Designing a minibinder against the putative small lipoprotein YifL

A surface crowded with aspartates and glutamates, broken up by aromatic and aliphatic patches, poses a mixed chemical problem. A binder has to cover the nonpolar patches while leaving the carboxylates and backbone groups around them either paired or in water. The site here belongs to the putative small lipoprotein YifL from Brevibacterium, and the binder is a 66-residue minibinder with an arginine-rich opening loop and three helices.

Target sequence: MKKIISITALASLVAFAGCGTQEPAAKPAEAAAEQVDASRTEAGEAKEDANVYTLEDENGTVYTLDLNPYTDDDTDAADEAIAEAMAYEDDVDATDLDGLTEWASLTIDNTKSSMESGSDYVDITIVGDEMQYGIITDPSDYVAELTWMSEYGGQAEAETYNRMLDVADAFDQPETVKPGVKVTYPVVLELGLPETVDAVWCWDQEMK

Starting design: RRRRRHRRIDPDNPDDIAWFLAHIPPRSLRRHMLFIIKLLHKRGLISRSEVFRLARAVDEFFARFQ

Structure prediction before any mutation:
Amino acid sequence: MKKIISITALASLVAFAGCGTQEPAAKPAEAAAEQVDASRTEAGEAKEDANVYTLEDENGTVYTLDLNPYTDDDTDAADEAIAEAMAYEDDVDATDLDGLTEWASLTIDNTKSSMESGSDYVDITIVGDEMQYGIITDPSDYVAELTWMSEYGGQAEAETYNRMLDVADAFDQPETVKPGVKVTYPVVLELGLPETVDAVWCWDQEMK
Amino acid sequence: RRRRRHRRIDPDNPDDIAWFLAHIPPRSLRRHMLFIIKLLHKRGLISRSEVFRLARAVDEFFARFQ
């Protein structure tokens, strides 16, 4: 199968965008600053987790976004499947792909709501470092798209394709959360977290 | 669109195999590019702010073809 479109196409687009390899990350100073901030925050805010955001909507549904790293058996299987697929494409050592998908979690709490809420799509936007971007709240499509590579298109690969779909389908959930129900499920920070999170929005409402 | 999920392929069902061979889904080049940009960051080749800037450039590129 062809490998041409993975590395070469990406290198072209990165070069077109003015790729910043000429300006290496200032990792030592950045790391030191983040370390000091984390220590100061932890000492002064022992009862409140700065990485947890909550919103109650007009119907009584409570959304809780927990940006702390999330891990379970399903996210581990997804990480392995993505690493397998991506390592094949780009001459990339699979160990370089460990932890590259950044998982968080979202809780939808309808225990005090008389209305159902959508669960397979929730519009959440992170604002920080002068940027804004949406998180992936339907990780099944994220996993399926990263693992469905062109070399899986032949008849002999049908079992591999189904295996990758089994991994992706572990993230399936109902379209809605019924009244009286509370669910928690993993979500994906596709671009990671900005160094400073300025705001998080759920639809048109700022989360606290 | 329907509920969301990808069709399972029964290797012993000729109709499923025919569908599989005829319906290779469009590869999400955008999502793969974003994943590689994050890899460049892990390798120390770009900063976190460059991840966001490159991600925006990728999105702007694909927006021109909508």
């Amino acid at each position: 199968m062809k490998k041409i479109i993975s590395i070469t196409a990406l290198a072209s687009l990165v070069a077109f965008a003015g790729c910043g390899t000429q300006e290496p990350a200032a990792k030592p100073a950045e790391a030191a600053a983040e370390q000091v901030d984390a220590s100061r925050t932890e000492a002064g805010e022992a009862k409140e987790d700065a990485n947890v955001y909550t919103l109650e909507d007009e119907n009584g549904t409570v959304y809780t976004l927990d940006l702390n790293p999330y891990t379970d058996d399903d996210t581990d299987a997804a990480d392995e499947a993505i690493a397998e697929a991506m390592a094949y494409e780009d001459d990339v050592d699979a160990t370089d792909l460990d932890g590259l998908t950044e998982w968080a979690s979202l809780t939808i709490d309808n225990t005090k709501s008389s209305m159902e809420s959508g669960s397979d799509y929730v519009d959440i936007t992170i604002v920080g470092d002068e940027m804004q971007y949406g998180i992936i709240t339907d990780p099944s499509d994220y996993v399926a798209e990263l693992t469905w590579m062109s070399e899986y298109g032949g008849q002999a690969e049908a079992e591999t394709y189904n295996r990758m779909l089994d991994v992706a389908d572990a993230f399936d959930q109902p379209e809605t959360v019924k009244p009286g129900v509370k669910v928690t499920y993993p979500v994906v920070l596709e671009l990671g977290l900005p160094e400073t999170v300025d705001a998080v929005w759920c639809w048109d409402q700022e989360m606290k | 669109r329907r509920r969301r999920r990808h069709r399972r392929i029964d290797p012993d069902n000729p109709d499923d195999i025919a569908w599989f061979l005829a319906h290779i889904p469009p590869r999400s080049l955008r999502r793969h590019m974003l994943f590689i940009i994050k890899l460049l960051h892990k390798r120390g080749l770009i900063s976190r702010s460059e991840v966001f800037r490159l991600a925006r450039a990728v999105d702007e590129f694909f927006a021109r073809f909508q």

All structures and binding effects described here are computed, and however reasonable they look, none has been measured. Each trial is made on the best design so far, called the template, and is compared with it. Changes are always to binder residues.

Trial 1 is K38->I, in helix 2. Predicted binding after the change is about the same. The lysine forms a salt bridge with target E102 and hydrogen bonds to the backbone of target L100 and E190. Isoleucine gives these up and rests against target L191. The new nonpolar contact may offset the polar ones, which carry a cost in displaced water. The template keeps K38.

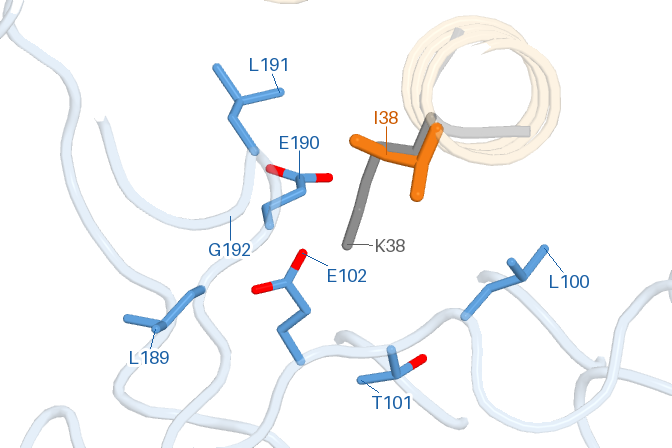
K38->I, with the old side chain in gray, the new one in orange and target residues, including L100, E102, E190 and L191, in blue. Each close-up shows one of several predicted models, with close polar atoms joined by dashes; the text follows the consensus of the predictions, so the two can differ.

Trial 2 is E50->L, in helix 3. Model output: essentially unaltered binding to the target. The glutamate has no lasting partner, whereas leucine meets target E23, and binder L54 now reaches target V14. These additions lie outside the main site and seem to be worth little, so the change is not kept.

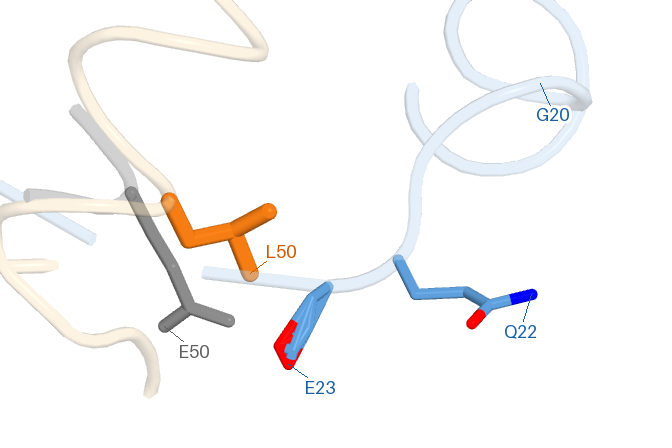
E50->L, with target G20, Q22 and E23.

Trial 3 combines F20->Y in helix 1 with R48->E and F52->D in helix 3. The set is a predicted loss for binding. In the template, F20 lies against target G153, E157, A158 and Y161, R48 pairs with target E102, and F52 covers target D129, M131, Y133, L191 and P194. The variant cannot be placed reliably on the target, so its contacts are unknown. Adding carboxylates near acidic residues and stripping a ring from a largely nonpolar patch are plausible causes, but no single change can be blamed. The template stands.

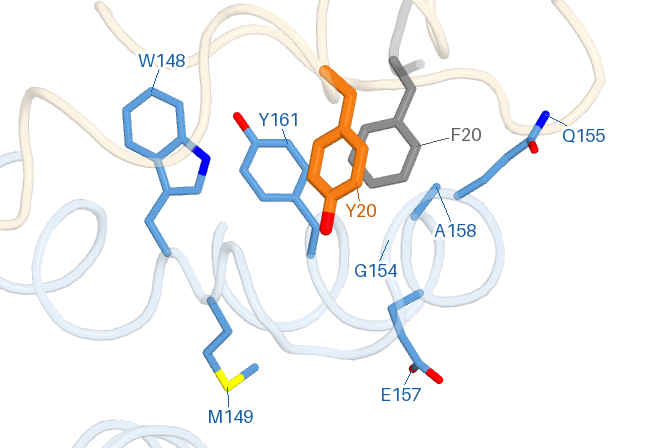
F20->Y, with target residues including W148, E157, A158 and Y161.

Trial 4 is H32->Q, in helix 2. Predicted binding after the change is stronger. Histidine sits against target M86 and L146. Glutamine keeps that packing and adds hydrogen bonds to the backbone of target L146 and W148, while binder W19 and S28 also come against W148. The flexible amide probably reaches backbone groups that the stiffer ring cannot. Q32 enters the template.

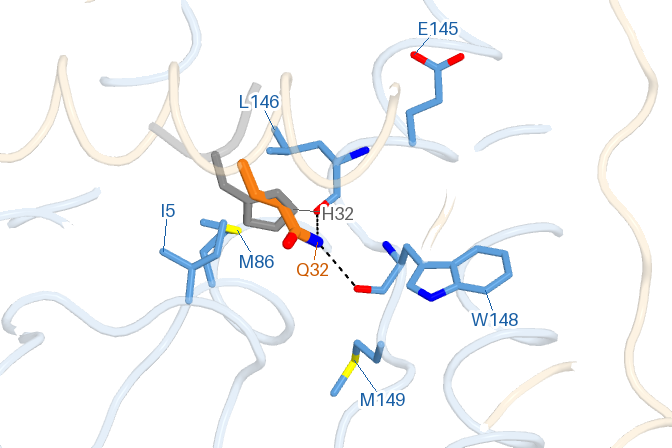
H32->Q, with target residues including M86, L146 and W148.

Trial 5 combines I9->V in the opening loop, L21->K in helix 1 and L34->H in helix 2. Model output: improved binding to the target. Valine behaves like isoleucine, touching target A158 and Y161 and holding a backbone hydrogen bond to target N162. L21 only grazes target S150 and Y152, whereas lysine settles against target G153. Histidine retains the leucine's contact with target E190, adds a hydrogen bond to it and reaches target L191. Binder I24 also gains a backbone hydrogen bond to target S150. Giving E190 a polar partner is an attractive explanation, though the trial does not isolate it. All three changes are carried forward.

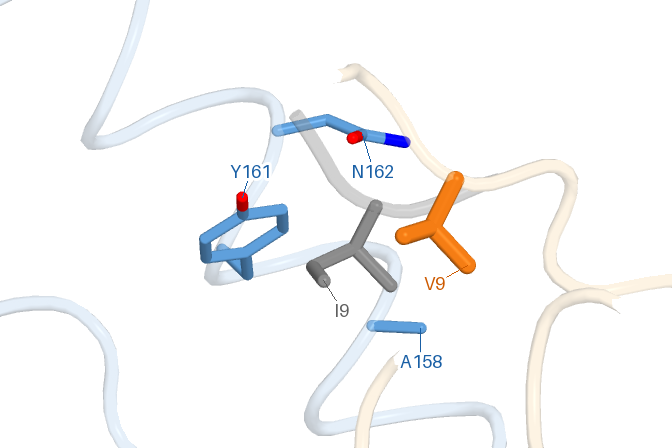
I9->V, with target A158, Y161 and N162 and the old binder overlaid on the new pose.

Trial 6 combines I24->L, in the loop after helix 1, with R30->K and H34->V in helix 2. The set is a computed loss for binding. I24 fits against target W148, S150 and Y161, but leucine merely skims the target stretch from S150 to G153. Position 30 loses a faint contact with target E190, and V34 still touches E190 but cannot donate the histidine's hydrogen bond. Looser loop packing and the missing bond could each contribute. The template is unchanged.

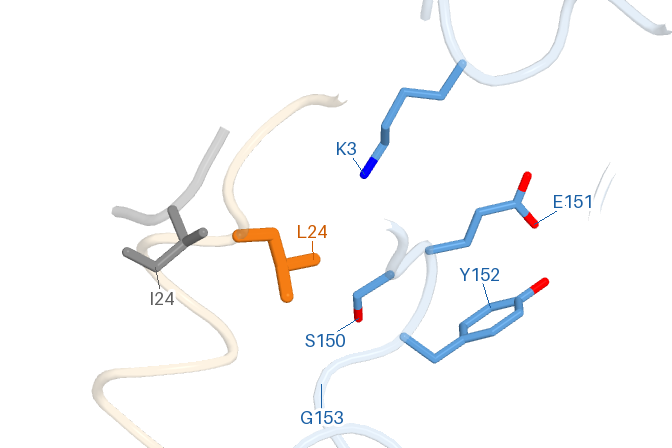
I24->L, with target K3 and S150 to G153 and the old binder overlaid on the new pose.

Trial 7 is A22->N, in helix 1. Modelled binding after the change is weaker. Neither residue holds a contact with the target, so the effect appears indirect. Asparagine favors a helix less than alanine does and may disturb the neighboring loop, where binder I24 loses its backbone hydrogen bond to target S150 and its contact with target Y161. A22 stays.

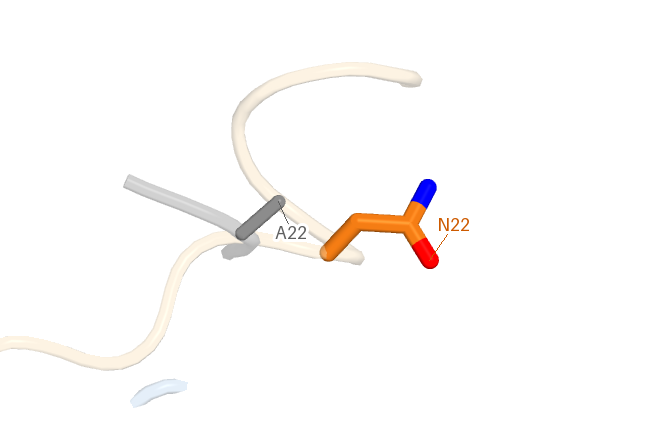
A22->N, with no target residue near enough to draw.

Trial 8 combines D12->H in the opening loop, F20->L in helix 1 and L54->N in helix 3. Model output: impaired binding to the target. Histidine preserves the aspartate's hydrogen bond to target Q155, and N54 makes fuller contact with target V14 than leucine does. L20 keeps target A158 and Y161 and picks up Y152, but lets go of S150, G153 and E157. The binder loop also loses its backbone hydrogen bonds to target S150. Removing the broad ring may be the main cost, although the changes are not separated. None is kept.

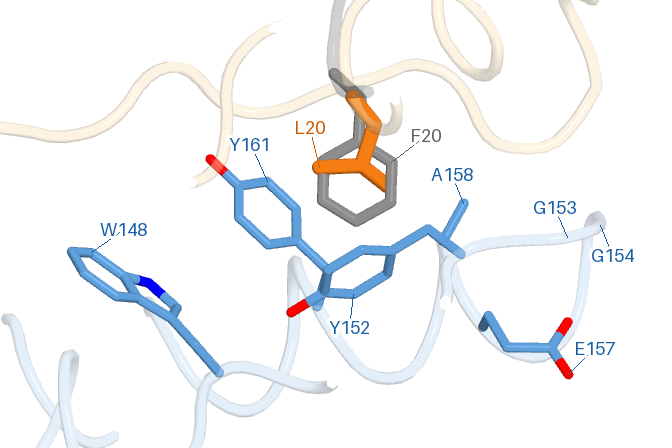
F20->L, with target residues including Y152, E157, A158 and Y161.

Trial 9 is R43->H, in helix 2. The change is a predicted loss for binding. Arginine forms a salt bridge with target D96, while histidine finds no steady partner. Shorter and mostly uncharged at neutral pH, it probably lacks both the reach and the charge for this pairing. The template keeps R43.

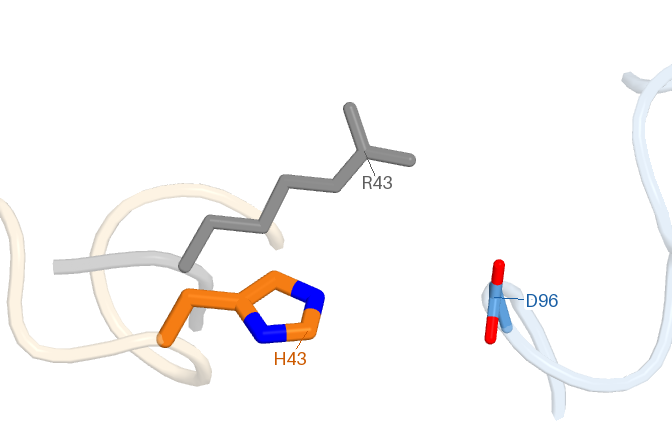
R43->H, with target D96.

Trial 10 is I36->E, also in helix 2. Computed binding after the change is weaker. Isoleucine makes a nonpolar contact with target M86. Glutamate still touches M86 and reaches target I5, but brings its negative charge close to target D90. Repulsion and the cost of partly burying a carboxylate are the likely penalties. I36 stays.

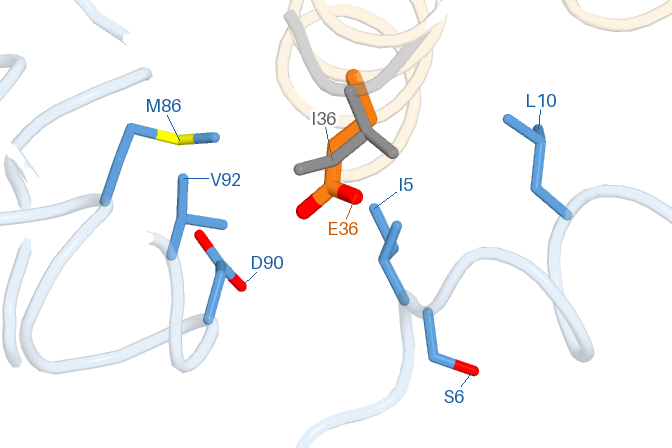
I36->E, with target residues including I5, M86 and D90.

Trial 11 is H23->G, in the loop after helix 1. Model output: improved binding to the target. Histidine has no stable contact and glycine only brushes target W148, so local contacts do not explain the gain. The binder shifts on the target: its H6 leaves W148, hydrogen bonds to target S140 and lies against target D141 and A144, while binder R7 and I24 lose backbone hydrogen bonds. Glycine may allow a loop conformation that seats the whole binder better. G23 joins the template.

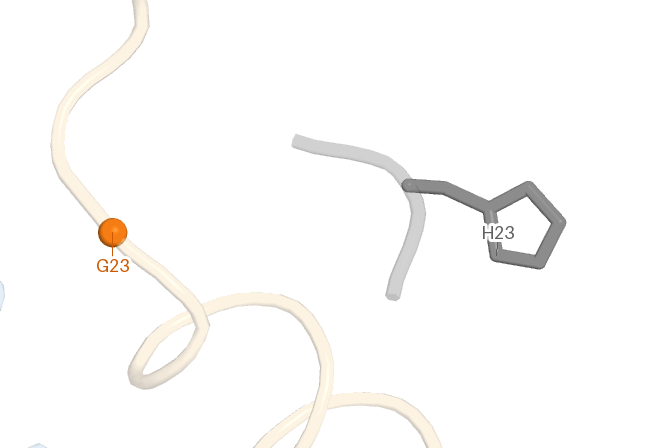
H23->G, with the old binder overlaid on the new pose and no target residue near enough to draw.

Trial 12 is M33->A, in helix 2. The change is roughly binding-neutral in the prediction. Methionine hardly reaches target L13, and alanine sits against that same residue, which suggests that the long side chain adds little. The template keeps M33.

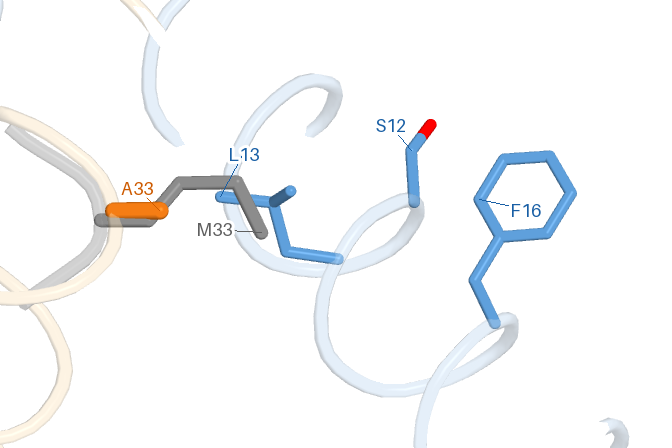
M33->A, with target S12, L13 and F16.

Trial 13 is L29->Q, in helix 2. Predicted binding after the change is much the same. Leucine has no regular partner, and glutamine makes only glancing contact with target I4 and I5. The position seems peripheral enough to accept either. The change is not kept.

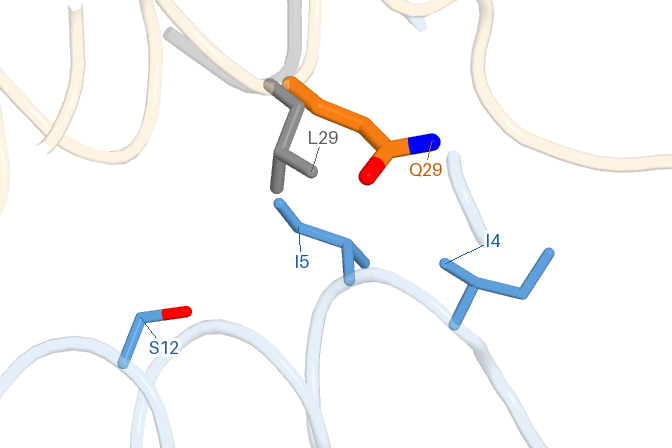
L29->Q, with target I4, I5 and S12.

Trial 14 combines H6->F in the opening loop, F20->L in helix 1 and R31->A in helix 2. Model output: severely impaired binding to the target. F6 lies against target A144, E145, W148 and L165 but lacks the histidine's hydrogen bond to target S140. L20 again loses target S150 and E157. R31 runs along target Y142 and L146 and forms salt bridges with target E145 and E190, almost all of which alanine gives up. The pose also moves. Losing an arginine that supplies both packing and charge is probably costly, but its share is unknown. The template stands.

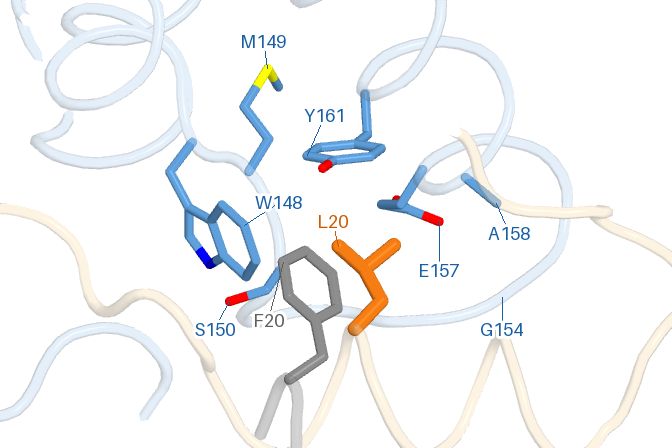
F20->L, with target residues including W148, S150, E157, A158 and Y161.

Trial 15 is F62->Q, in helix 3. The change is a large predicted loss for binding. Neither side chain has a steady contact with the target, so direct contacts offer no explanation. The pose shifts, breaking the hydrogen bond from binder H6 to target S140 and the salt bridge from binder R27 to target D141. One possibility is that the phenylalanine supports the binder's own fold. F62 stays.

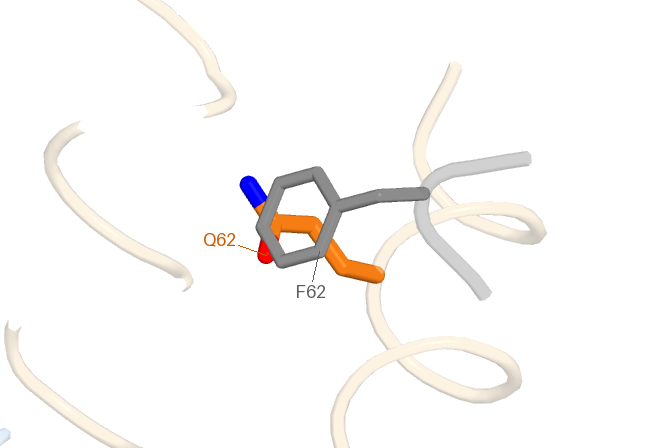
F62->Q, with the old binder overlaid on the new pose and no target residue near enough to draw.

Trial 16 combines R27->T and M33->I in helix 2 with A63->D in helix 3. Modelled binding after these changes is about the same, despite a shift in pose. Threonine stays against target E145 but gives up the arginine's salt bridges with target D141 and E145. I33 meets target L10, and position 63 remains without a partner. The R27 salt bridges appear dispensable, unless the other changes compensate. The template is unchanged.

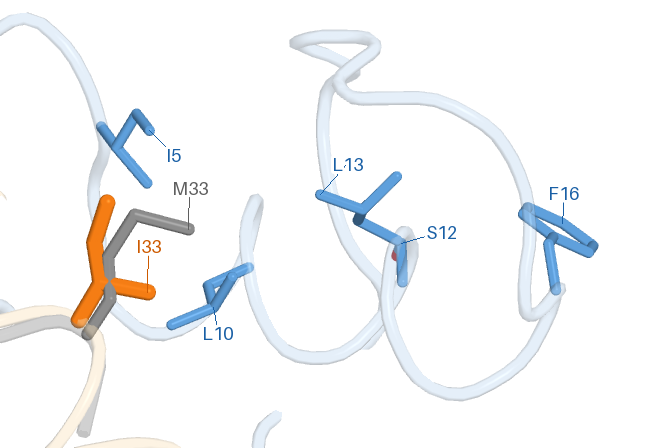
M33->I, with target residues including L10, L13 and F16.

Trial 17 combines I17->V and F20->V in helix 1 with P25->K in the following loop. Model output: greatly impaired binding to the target. Position 17 trades its contact with target Q155 for a faint one with target A158. V20 touches target A156 and Y161, but no longer W148, S150, E157 or A158. K25 meets target W148, as proline does, and the binder moves on the target. Smaller side chains and a less rigid loop may together unseat this region. None of the changes is kept.

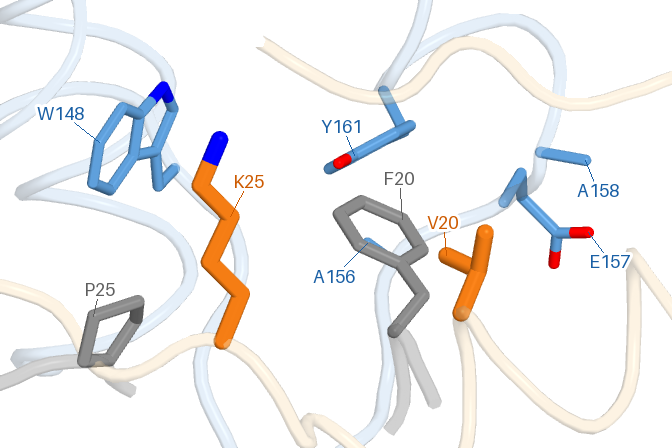
F20->V and P25->K, with target W148, A156, E157, A158 and Y161 and the old binder overlaid on the new pose.

Trial 18 is R48->N, in helix 3. The change is computed to be about binding-neutral. In this template, arginine pairs with target D129, hydrogen bonds to the backbone of target L193 and rests on target P194. Asparagine only skirts these residues, while binder V58 gains a contact with target V14. The arginine's interactions may be too exposed to water to add much. The template keeps R48.

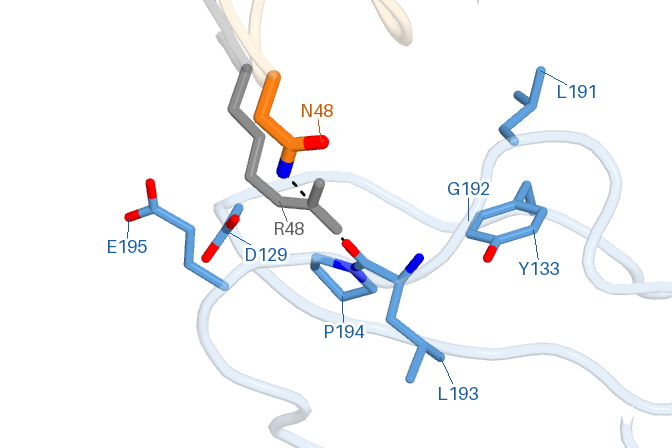
R48->N, with target residues including D129, L193, P194 and E195.

The best design overall is the template from trial 11, which carries I9->V, L21->K, H23->G, H32->Q and L34->H. Its predicted binding is far better than that of the start, and its interface is modelled with confidence.

Final design: RRRRRHRRVDPDNPDDIAWFKAGIPPRSLRRQMHFIIKLLHKRGLISRSEVFRLARAVDEFFARFQ

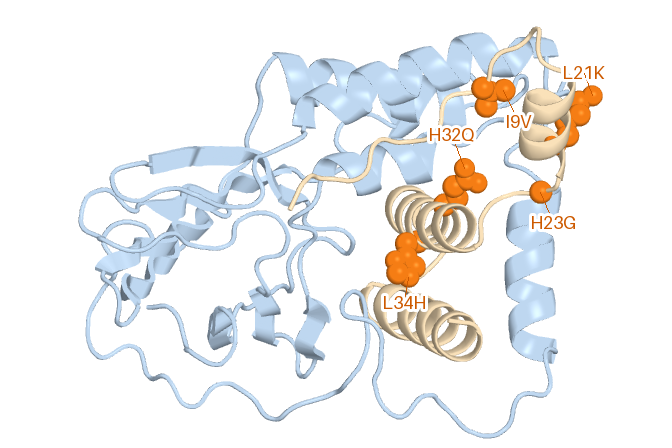
The final complex, with the target in pale blue, the binder in pale orange and the side chains that differ from the start as orange spheres.

The predictions favor a binder whose helix 2 combines nonpolar packing with well-placed polar groups. Binder F35, I36 and L39 cover the patch formed by target I82, M86, L97, L100 and L146, although only I36 is tested. Beside them, single changes support glutamine at binder position 32, bonding to the target backbone, and arginine at 43, reaching target D96. Binder R31 and H34 suit the target's acidic E145 and E190 region, but the evidence for them comes from combined changes.

On one flank, the predictions favor phenylalanine at binder position 20, spread from target W148 to Y161. Every variant that replaces it fares worse, though always with other changes present. Glycine is preferred to histidine at nearby binder position 23, and the opening loop holds on through binder H6, R8 and V9. On the other flank, binder F52 lays an aromatic ring over target M131, Y133 and L191.

Not every salt bridge matters in the models: binder positions 27, 38 and 48 accept the uncharged residues tried, and 29, 33 and 50 are also tolerant. The predictions argue against placing carboxylates on nonpolar patches bordered by target acids, shrinking the binder side chains at 20 and 31, and assuming that residues such as binder A22 and F62 are free to change because they do not touch the target.